A binder for this site on a bacterial thioesterase domain-containing protein faces a surface of mixed chemistry. Nonpolar side chains on the target's strands lie among lysines and glutamates, bordered by polar loops, so covering them also means finding partners for groups that would otherwise be solvated by water.

The target sequence is: MNDQQHFMRLERMYLSAPYNQQLYHNNTIKVTREQAIITTEVMEKHFHGAGAMHGSVYFKLLDDAAFFAVNSIIKDYMVYTVSFNVNLLRPVGTGIIKSVGMVKHQARNRLVAEANLYDQEGKLAACGTGNFMRSPLKLGEMPEYTRELSDEG

The starting binder is an antibody Fv: VH: QVQLVQSGAEVKKPGASVKVSCKASGYTFGRVYMNWVRQAPRQGLEWMGMISLQSGTTRYAQKFKDRVTMTRDTSTSTVYMELSSLRSEDTAVYYCARQSVSRTTSQYKEYWGQGTLVTVSS VL: DIVMTQTPLSLSVTPGQPASISCRSSESDPVLQLLSERYWYLHKPGQPPQLLIYLDSNRASGVPDRFSGSGSGTDFTLKISRVEAEDVGVYYCMQKFIALQTFGGGTKVEIK

This is the structural model for those sequences.
């Protein structure tokens, strides 16, 4: 499987996942070698009681971008997030935001990636670093990764 | 299948306003943005702004922000673009366009309306 | 506000020959460059614009593999490996910065 097919299959797996479809909206993902960029729309349902984006949404977007950046270079297995450190820098309101994940270190049994979350104006709202490992889950056995890519609209 | 059907051509005088509708039909996955793009005669494409169909949140191009209003009516699946204080240079074909990702294929698609000619003349 | 500059303004191509269209963004900030995405459109007379390339390099559904998008930073290219009669029209690049979209001036492609 070539890199472009691998990236497109990872993108499809992200976009088809129930958590992403049911709880988040207007999602895009672009996977390239060692990088992933995720876009989503923040809505009031994502707010905590003080009227801004909940801290869990920061983690979700940072972790997902870092996760898919790491899996861009791992073609045989899904990875796990082992740990993730998050720095919350600015509150986020409604609108479109973007998370960028990048691989920082790769070894046989450990991968490190960072991610930045940018608000609706392109300002840094959060950043984080995660540790990842290969899991025993084979990508070749996962339906949303393995089904044939459609060339129809 | 998704179709975007726009309201018919309009002729307006300078200083008036125009409101173009864009009705979506067919099944769609997830939430999307509706964009508005225009093309004046012998000119290129020009983005005017967008509206979130779920939230009603809008973003407008700087050039139009003081004259454009985008709204939606979720009960009729219709989006509206209103441009006020019309000038002759606002003569153009106006398009609505929406992006969609299929839940089953994860493919990116864009759907465009047929275009609405707005002519501004005295 | 950013400007997207396309070259050439027009292109006359023998059928079966390659074509290349360039697009340059005026955005100078490396972070804003990273957050920006490029799209390519074909606009034929009497039809709405047609998306060819999204998110820098992805072909839209139904677009033949003779179309490819590439580039980084401020410089981006659409390539057509073999131009066919159906490829005639005006090509536009578009830069998307989060929600904001800016089209290039267009490149007219004709067959000799």
């Amino acid at each position: 499987m070539n890199d472009q097919q691998h990236f497109m299959r990872l993108e499809r797996m992200y976009l088809s996942a129930p958590y992403n479809q049911q709880l988040y909206h207007n999602n895009t993902i672009k996977v390239t070698r060692e990088q992933a960029i995720i876009t989503t729309e923040v809505m009031e349902k994502h707010f905590h009681g003080a009227g801004a984006m909940h801290g869990s949404v920061y983690f979700k977007l940072l972790d997902d971008a870092a996760f898919f950046a790491v899996n861009s270079i791992i073609k045989d297995y899904m990875v796990y997030t082992v740990s993730f450190n998050v720095n919350l820098l600015r509150p986020v309101g409604t609108g479109i935001i973007k998370s960028v994940g990048m691989v920082k270190h790769q070894a046989r049994n450990r991968l490190v990636a960072e991610a930045n979350l940018y608000d609706q104006e392109g300002k840094l709202a959060a950043c984080g670093t995660g540790n990842f490992m290969r899991s025993p889950l084979k990508l070749g056995e996962m339906p949303e990764y393995t089904r044939e890519l459609s060339d129809e609209g | 299948q998704v179709q975007l059907v726009q309201s018919g051509a309009e002729v307006k005088k300078p200083g008036a306003s125009v409101k173009v509708s864009c009705k979506a039909s067919g099944y769609t996955f997830g939430r999307v943005y509706m964009n508005w793009v225009r093309q004046a005669p012998r000119q290129g494409l020009e983005w005017m702004g967008m509206i979130s169909l779920q939230s009603g949140t809008t973003r407008y191009a700087q050039k139009f922000k003081d004259r454009v209003t985008m709204t939606r009516d979720t009960s009729t699946s219709t989006v509206y673009m209103e441009l006020s204080s019309l000038r002759s240079e606002d003569t153009a074909v106006y398009y609505c366009a929406r992006q969609s990702v299929s839940r089953t294929t994860s493919q990116y698609k864009e759907y465009w309306g047929q275009g609405t000619l707005v002519t501004v003349s005295s | 506000d950013i400007v997207m500059t396309q070259t050439p303004l027009s292109l006359s191509v023998t059928p079966g020959q390659p074509a290349s269209i360039s697009c340059r963004s005026s955005e100078s900030d490396p972070v804003l460059q990273l957050l920006s995405e490029r799209y390519w459109y074909l606009h034929k007379p009497g039809q709405p614009p047609q998306l060819l390339i999204y998110l820098d390099s992805n072909r839209a559904s139904g677009v033949p593999d003779r179309f490819s998008g590439s580039g980084s930073g401020t410089d981006f290219t659409l390539k057509i490996s073999r131009v066919e009669a159906e490829d005639v029209g005006v090509y536009y690049c578009m830069q998307k910065f989060i929600a904001l979209q800016t089209f290039g001036g267009g490149t007219k492609v004709e067959i000799k």

Binder residues are marked HC (heavy chain) or LC (light chain) and numbered sequentially along each chain; unmarked residues belong to the target. All structures and effects on binding described here come from computation and have yet to be tested by experiment.

## Trial 1: HC Tyr33 and LC Leu35

The first trial combines HC Tyr33 to His with LC Leu35 to Tyr. The original tyrosine contacts Asn26 and Ile96 and hydrogen-bonds to Glu41, while the leucine rests against Lys98 and Tyr118, its backbone bonding to Lys98. The result is a large predicted loss, and the starting design is kept. The variant cannot be placed reliably on the target, and neither mutation can be singled out.

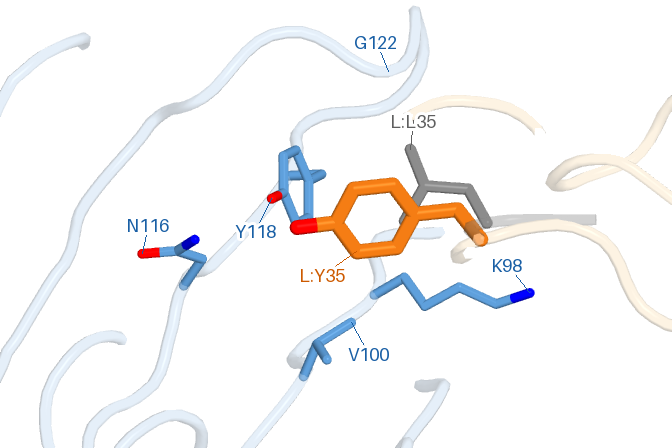
LC Leu35 to Tyr, overlaid on the earlier pose, with the old side chain gray, the new one orange and target residues including Lys98 and Tyr118 blue. Only one of the repeated predictions is pictured each time, with dashes for its possible hydrogen bonds; the text follows the consensus of the predictions, so the two can differ.

## Trial 2: HC Ser106 and LC Ser57

HC Ser106 to Thr and LC Ser57 to Met alter serines that hydrogen-bond to the Arg12 backbone and to Lys30, respectively. The pair is predicted to be harmless but offers no advantage and is dropped. Neither new residue keeps a stable contact. Lys30 also loses its bond to LC Asn58 but gains a salt bridge to LC Asp56, which may compensate.

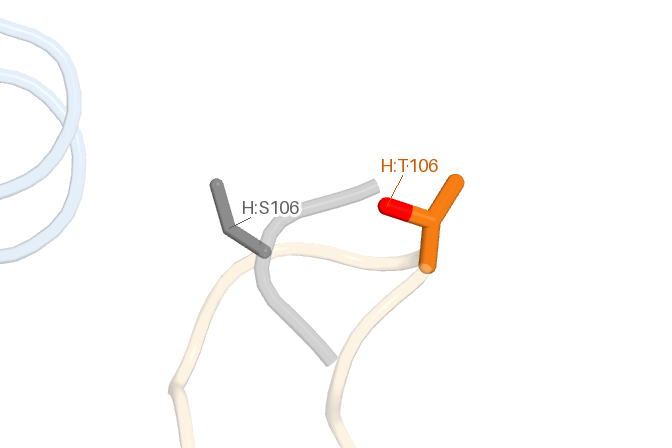
HC Ser106 to Thr, with the old binder overlaid on the new pose.

## Trial 3: LC Ile98

LC Ile98 to Phe changes a CDR-L3 residue whose only partner is Ile96. This mutation is computed to be strongly favorable and is carried forward. The ring retains Ile96 and reaches Ile97, Lys98, Tyr118, Asp119, Gln120 and Gly122. Its broad face probably covers these strands and the adjoining loop better than branched isoleucine does, outweighing a lost hydrogen bond between HC Arg59 and the Gln120 backbone.

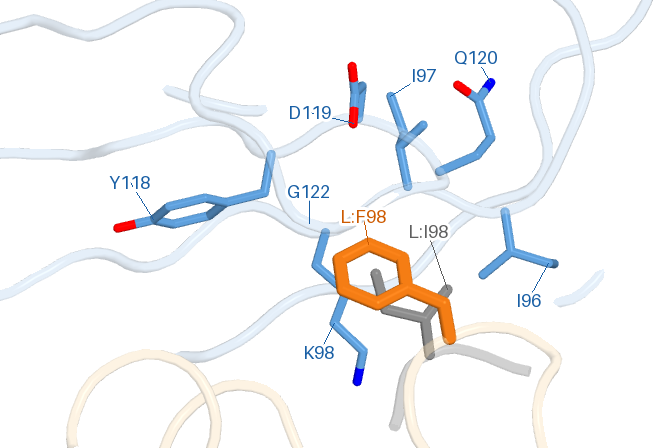
LC Ile98 to Phe among Ile96, Ile97, Lys98, Tyr118, Asp119, Gln120 and Gly122.

## Trial 4: HC Gln54 and LC Phe97

HC Gln54 to Lys is paired with LC Phe97 to Trp. The glutamine lies against Met43, and the phenylalanine grazes Glu121 and Gly122. Relative to the best design so far, the pair is predicted to be very harmful. Lysine still meets Met43, whereas tryptophan finds no lasting partner. These small contact changes do not explain the size of the effect.

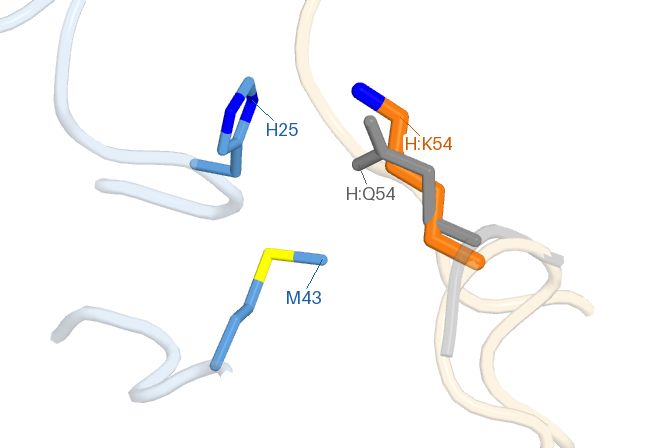
HC Gln54 to Lys beside His25 and Met43.

## Trial 5: LC Phe98

LC Phe98 to Tyr adds a hydroxyl to the ring covering the patch around Ile96 and Tyr118. A predicted loss follows, so phenylalanine stays. Tyrosine hydrogen-bonds to the Asp119 backbone, but the pose shifts and the ring leaves Ile97 and Tyr118. Accommodating the hydroxyl seems to cost more in packing than the new bond returns.

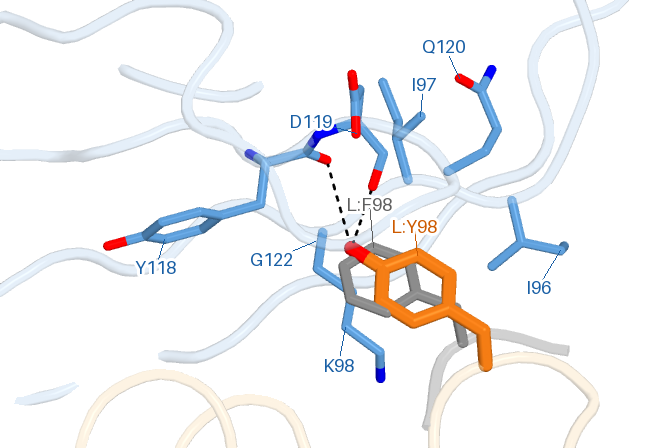
LC Phe98 to Tyr with target residues including Ile97, Tyr118 and Asp119.

## Trial 6: HC Gln107

HC Gln107 to Asp places a negative charge at a CDR-H3 position that only brushes Asp151. Predicted binding is essentially unchanged, and the mutation is not adopted. Aspartate makes no persistent contact, so it may remain solvated and avoid repulsion from the acidic target loop.

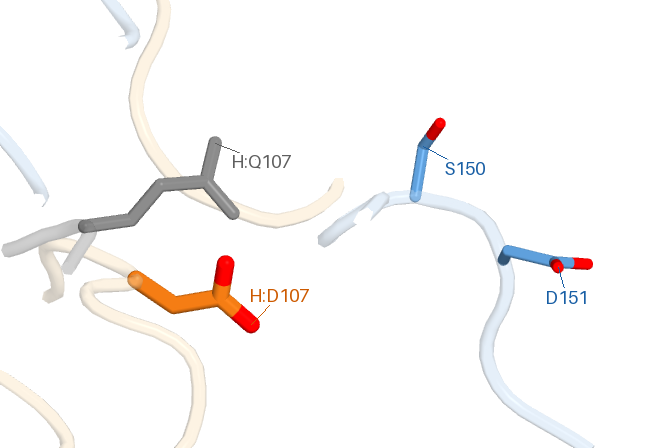
HC Gln107 to Asp near Ser150 and Asp151.

## Trial 7: HC Tyr108

HC Tyr108 to Ser removes a ring that has no regular partner on the target. The change is computed to be neutral, leaving the best design so far in place. Serine is equally unengaged, suggesting that this side chain contributes little to the interface.

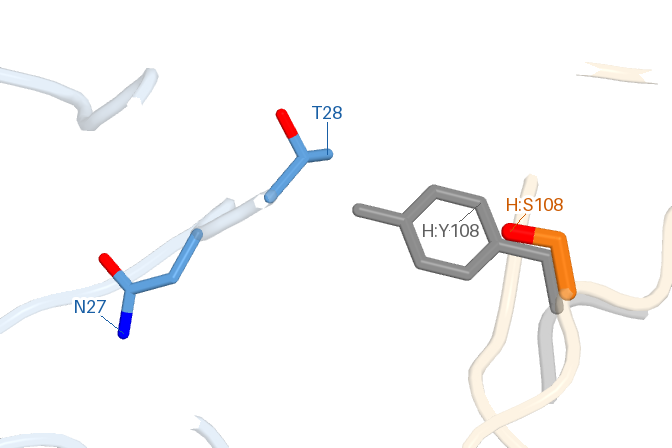
HC Tyr108 to Ser near Asn27 and Thr28.

## Trial 8: HC Tyr33 and LC Leu35

HC Tyr33 to His now accompanies LC Leu35 to Asp, replacing the tyrosine on Asn26, Glu41 and Ile96 and the leucine on Lys98 and Tyr118. The combination is computed to be strongly unfavorable and is discarded. No dependable pose emerges. Aspartate might in principle pair with Lys98, but it would sacrifice nonpolar packing, and its effect cannot be separated from that of histidine.

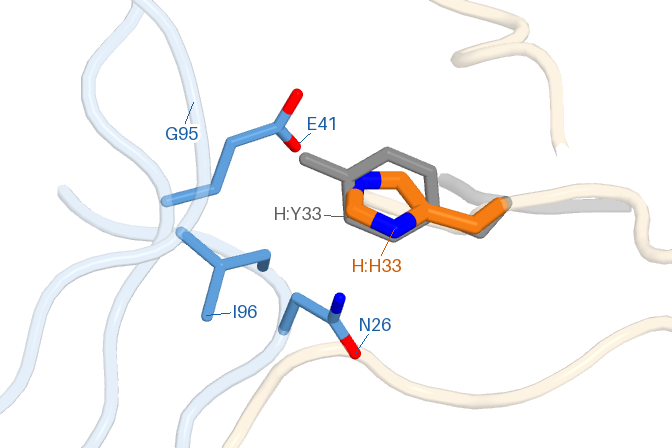
HC Tyr33 to His, overlaid on the earlier pose, near Asn26, Glu41 and Ile96.

## Trial 9: HC Thr57 and LC Phe97

HC Thr57 to Ser and LC Phe97 to Leu shrink two lightly engaged residues, the first beside Thr94 and the second beside Glu121 and Gly122. Together they are predicted to be harmful, and neither is kept. Both faint contacts disappear, although HC Arg31 gains a hydrogen bond to His25. One or both original residues may help support the binder's own loops.

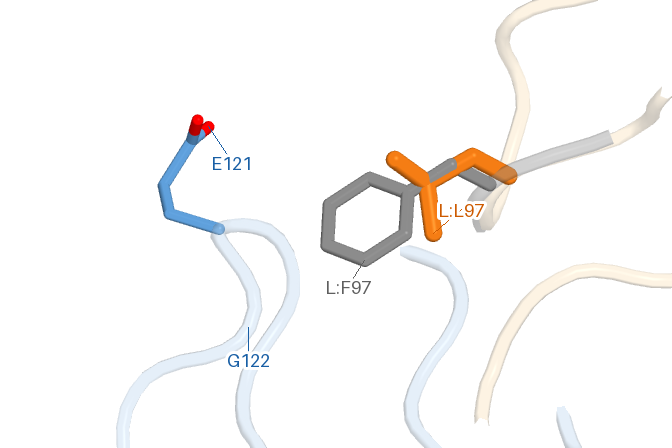
LC Phe97 to Leu beside Glu121 and Gly122.

## Trial 10: HC Tyr33 and LC Phe98

HC Tyr33 to Phe removes the hydroxyl from a residue bonded to Glu41, and LC Phe98 to Leu replaces the ring spanning Ile96 and Tyr118. The outcome is a predicted loss. HC Phe33 preserves the packing without the hydrogen bond. LC Leu98 touches Ile97, Lys98, Gln120 and Glu121 but misses Ile96 and Tyr118. Either deficit could be responsible, and a restored bond from HC Arg59 to Gln120 apparently fails to compensate.

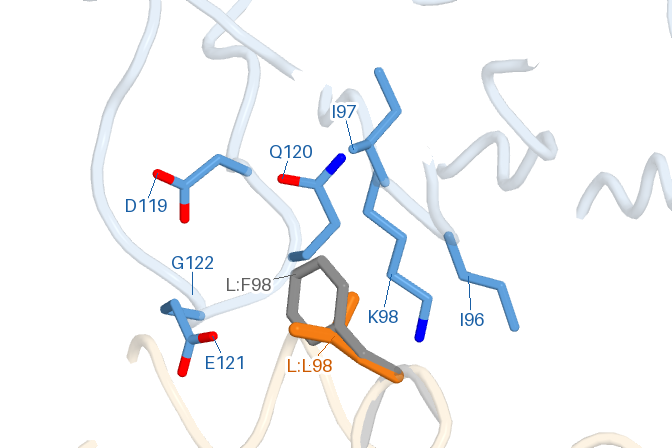
LC Phe98 to Leu with target residues including Ile96, Lys98, Gln120 and Glu121.

## Trial 11: HC Thr57 and LC Phe97

HC Thr57 to Tyr enlarges the residue skimming Thr94, while LC Phe97 to Arg puts a positive charge where the ring skims Glu121 and Gly122. This variant is computed to be unfavorable and is set aside. Tyrosine settles against Thr94 and Gly95, but arginine forms no salt bridge to Glu121, and LC Phe98 loses Gln120. Replacing LC Phe97 may disturb its neighbor, although the tyrosine could also contribute.

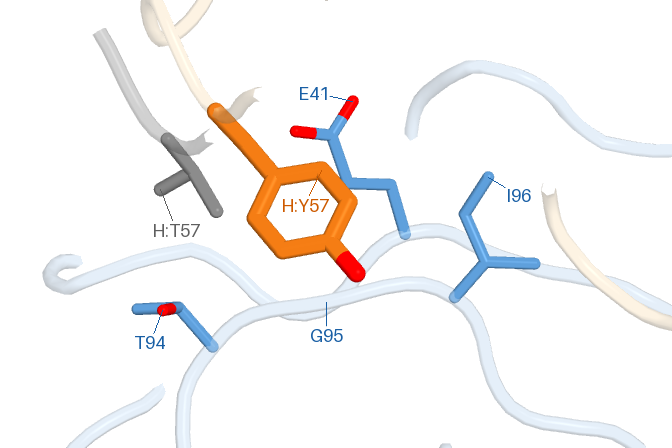
HC Thr57 to Tyr near Glu41, Thr94, Gly95 and Ile96.

## Trial 12: HC Gln107 and LC Leu32

HC Gln107 to Lys and LC Leu32 to Arg add two positive charges. The glutamine has a marginal contact with Asp151, and the leucine has no stable one. The pair yields a predicted gain and enters the best design so far. Lysine forms a salt bridge with Asp151, and arginine just reaches Glu121. Complementing these acidic loops is a plausible explanation, though each mutation's share is unknown.

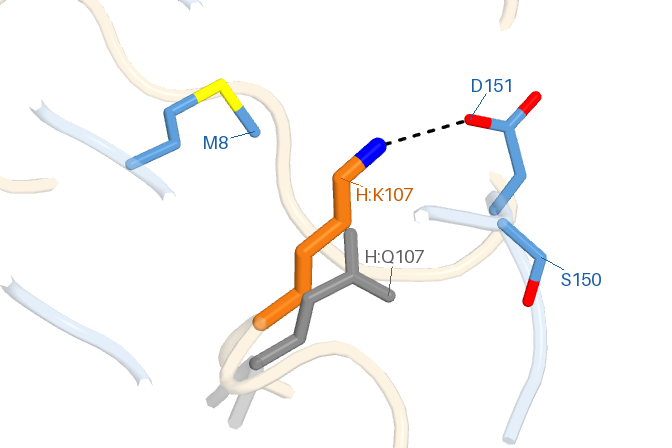
HC Gln107 to Lys near Met8, Ser150 and Asp151.

## Trial 13: HC Arg59 and LC Phe97

HC Arg59 to Lys changes a residue now salt-bridged to Glu121, and LC Phe97 to Arg replaces the ring at the edge of Glu121 and Gly122. The predicted loss is large, and both mutations are dropped. Lysine maintains the salt bridge and the new arginine grazes Glu121, but LC Phe98 loses Asp119. This again hints at a disturbed CDR-L3, without fully explaining the magnitude.

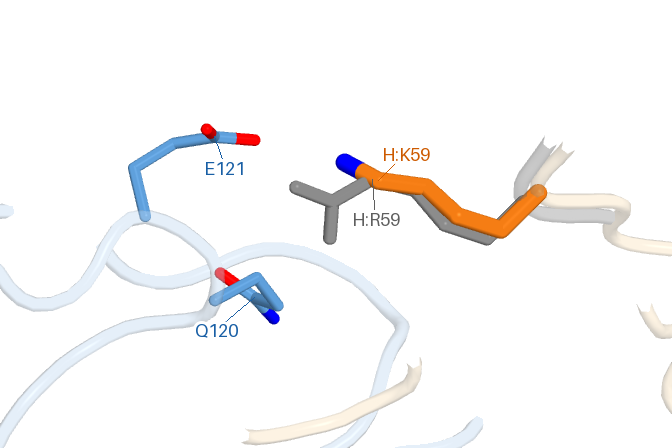
HC Arg59 to Lys beside Gln120 and Glu121.

## Trial 14: LC Arg32 and LC Phe97

LC Arg32 to Asp reverses a charge near Glu121, and LC Phe97 to Ile removes the ring that lightly meets Glu121 and Gly122. The combination is predicted to be very harmful. Neither replacement holds a target contact. Repulsion from Glu121 and loss of aromatic support in CDR-L3 are both possible causes.

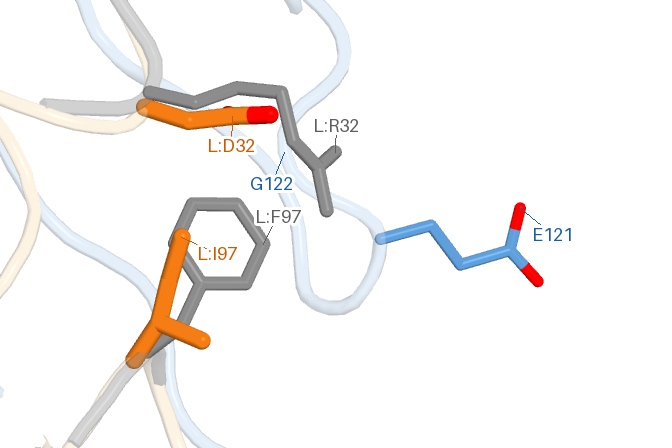
LC Phe97 to Ile and LC Arg32 to Asp beside Glu121 and Gly122.

## Trial 15: LC Leu35

LC Leu35 to Phe, made alone, exchanges the aliphatic side chain on Lys98 and Tyr118 for an aromatic one. It is computed to be strongly unfavorable, so leucine remains. The variant's placement is too uncertain to assign contacts, but a rigid ring may fit poorly in the space that leucine occupies.

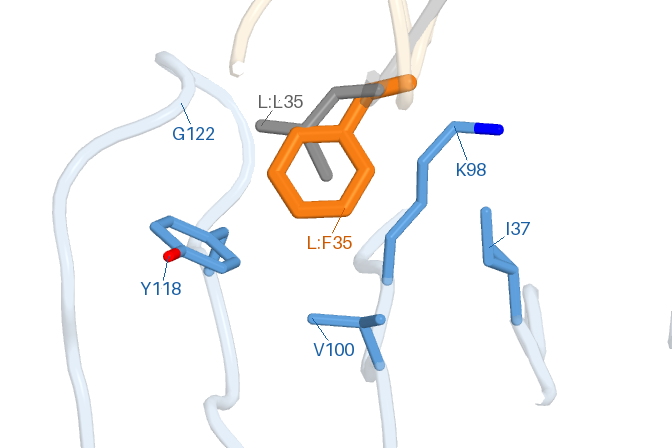
LC Leu35 to Phe near Ile37, Lys98, Val100 and Tyr118.

## Trial 16: LC Leu35

LC Leu35 to Trp introduces a larger ring where leucine meets Lys98 and Tyr118. A large predicted loss results, again without a trustworthy pose, and the mutation is rejected. Taken with phenylalanine, this suggests that the position depends on size and shape as well as hydrophobicity.

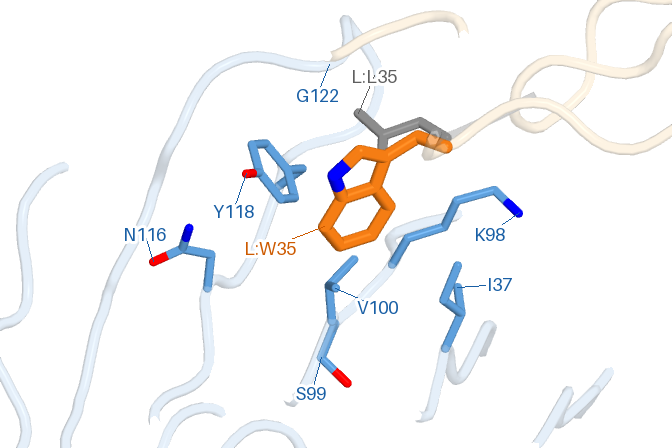
LC Leu35 to Trp, overlaid on the earlier pose, near Ile37, Lys98, Val100 and Tyr118.

## Trial 17: HC Val32 and HC Lys107

HC Val32 to Gly removes the side chain of a residue that brushes Asn26, while HC Lys107 to Gln restores the starting residue in place of the lysine paired with Asp151. The mutations are predicted to be helpful together and are retained. The glycine backbone hydrogen-bonds to Asn26, and glutamine bonds to the backbones of Ser150, Asp151 and Glu152. Elsewhere, HC Gln54 gains His25 and HC Arg103 forms a backbone bond to Gln21, while HC Tyr33 loses its packing against Glu41. Glycine may let the heavy chain settle differently, since glutamine lacks these bonds in earlier designs, but the trial isolates neither mutation.

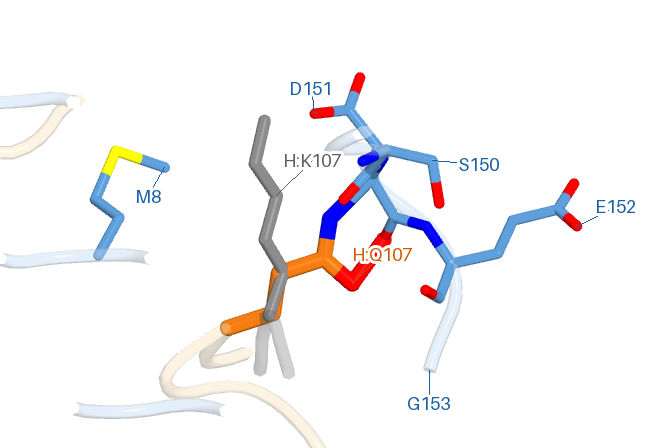
HC Lys107 to Gln with Met8, Ser150, Asp151, Glu152 and Gly153.

## The resulting design and the preferences of the site

The best design overall is that of trial 17: VH: QVQLVQSGAEVKKPGASVKVSCKASGYTFGRGYMNWVRQAPRQGLEWMGMISLQSGTTRYAQKFKDRVTMTRDTSTSTVYMELSSLRSEDTAVYYCARQSVSRTTSQYKEYWGQGTLVTVSS VL: DIVMTQTPLSLSVTPGQPASISCRSSESDPVRQLLSERYWYLHKPGQPPQLLIYLDSNRASGVPDRFSGSGSGTDFTLKISRVEAEDVGVYYCMQKFFALQTFGGGTKVEIK

It differs from the start by HC Val32 to Gly, LC Leu32 to Arg and LC Ile98 to Phe. Together these give a large predicted gain and a confidently modelled interface.

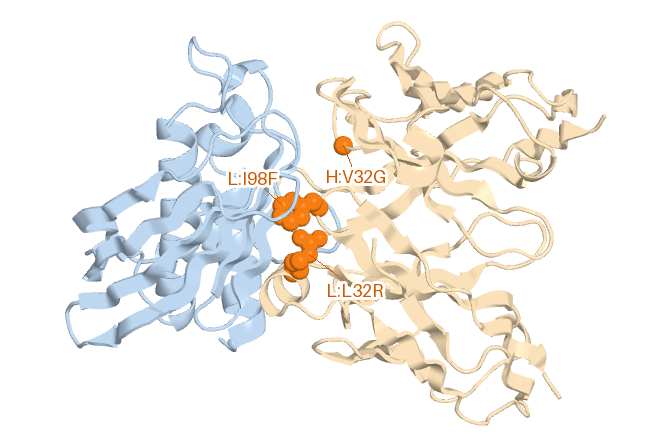
The final complex, with the target pale blue, the binder pale orange and side chains that differ from the start shown as orange spheres.

The predictions favor closely fitted nonpolar residues over Ile96, Lys98 and Tyr118. The clearest evidence supports phenylalanine at LC 98, where isoleucine covers less and tyrosine shifts the pose, and leucine at LC 35, where aromatic rings should be avoided. LC Phe97 is also worth keeping despite its modest contact: every replacement accompanies a predicted loss, although none is tested alone. The same caution applies to HC Tyr33, which lies against Asn26 and Ile96.

Around this center, the favored design supplies polar partners, with HC Ser52 and HC Ser55 bonding to Glu41 and LC Glu37 pairing with Lys98, though these positions are never varied. Paired mutations support glycine at HC 32 and arginine at LC 32, and argue against an acidic residue at the latter, near Glu121. HC 107 and HC 108 appear more tolerant. An added hydrogen bond or charge is not enough in itself, and the predictions favor such additions where the central packing stays intact.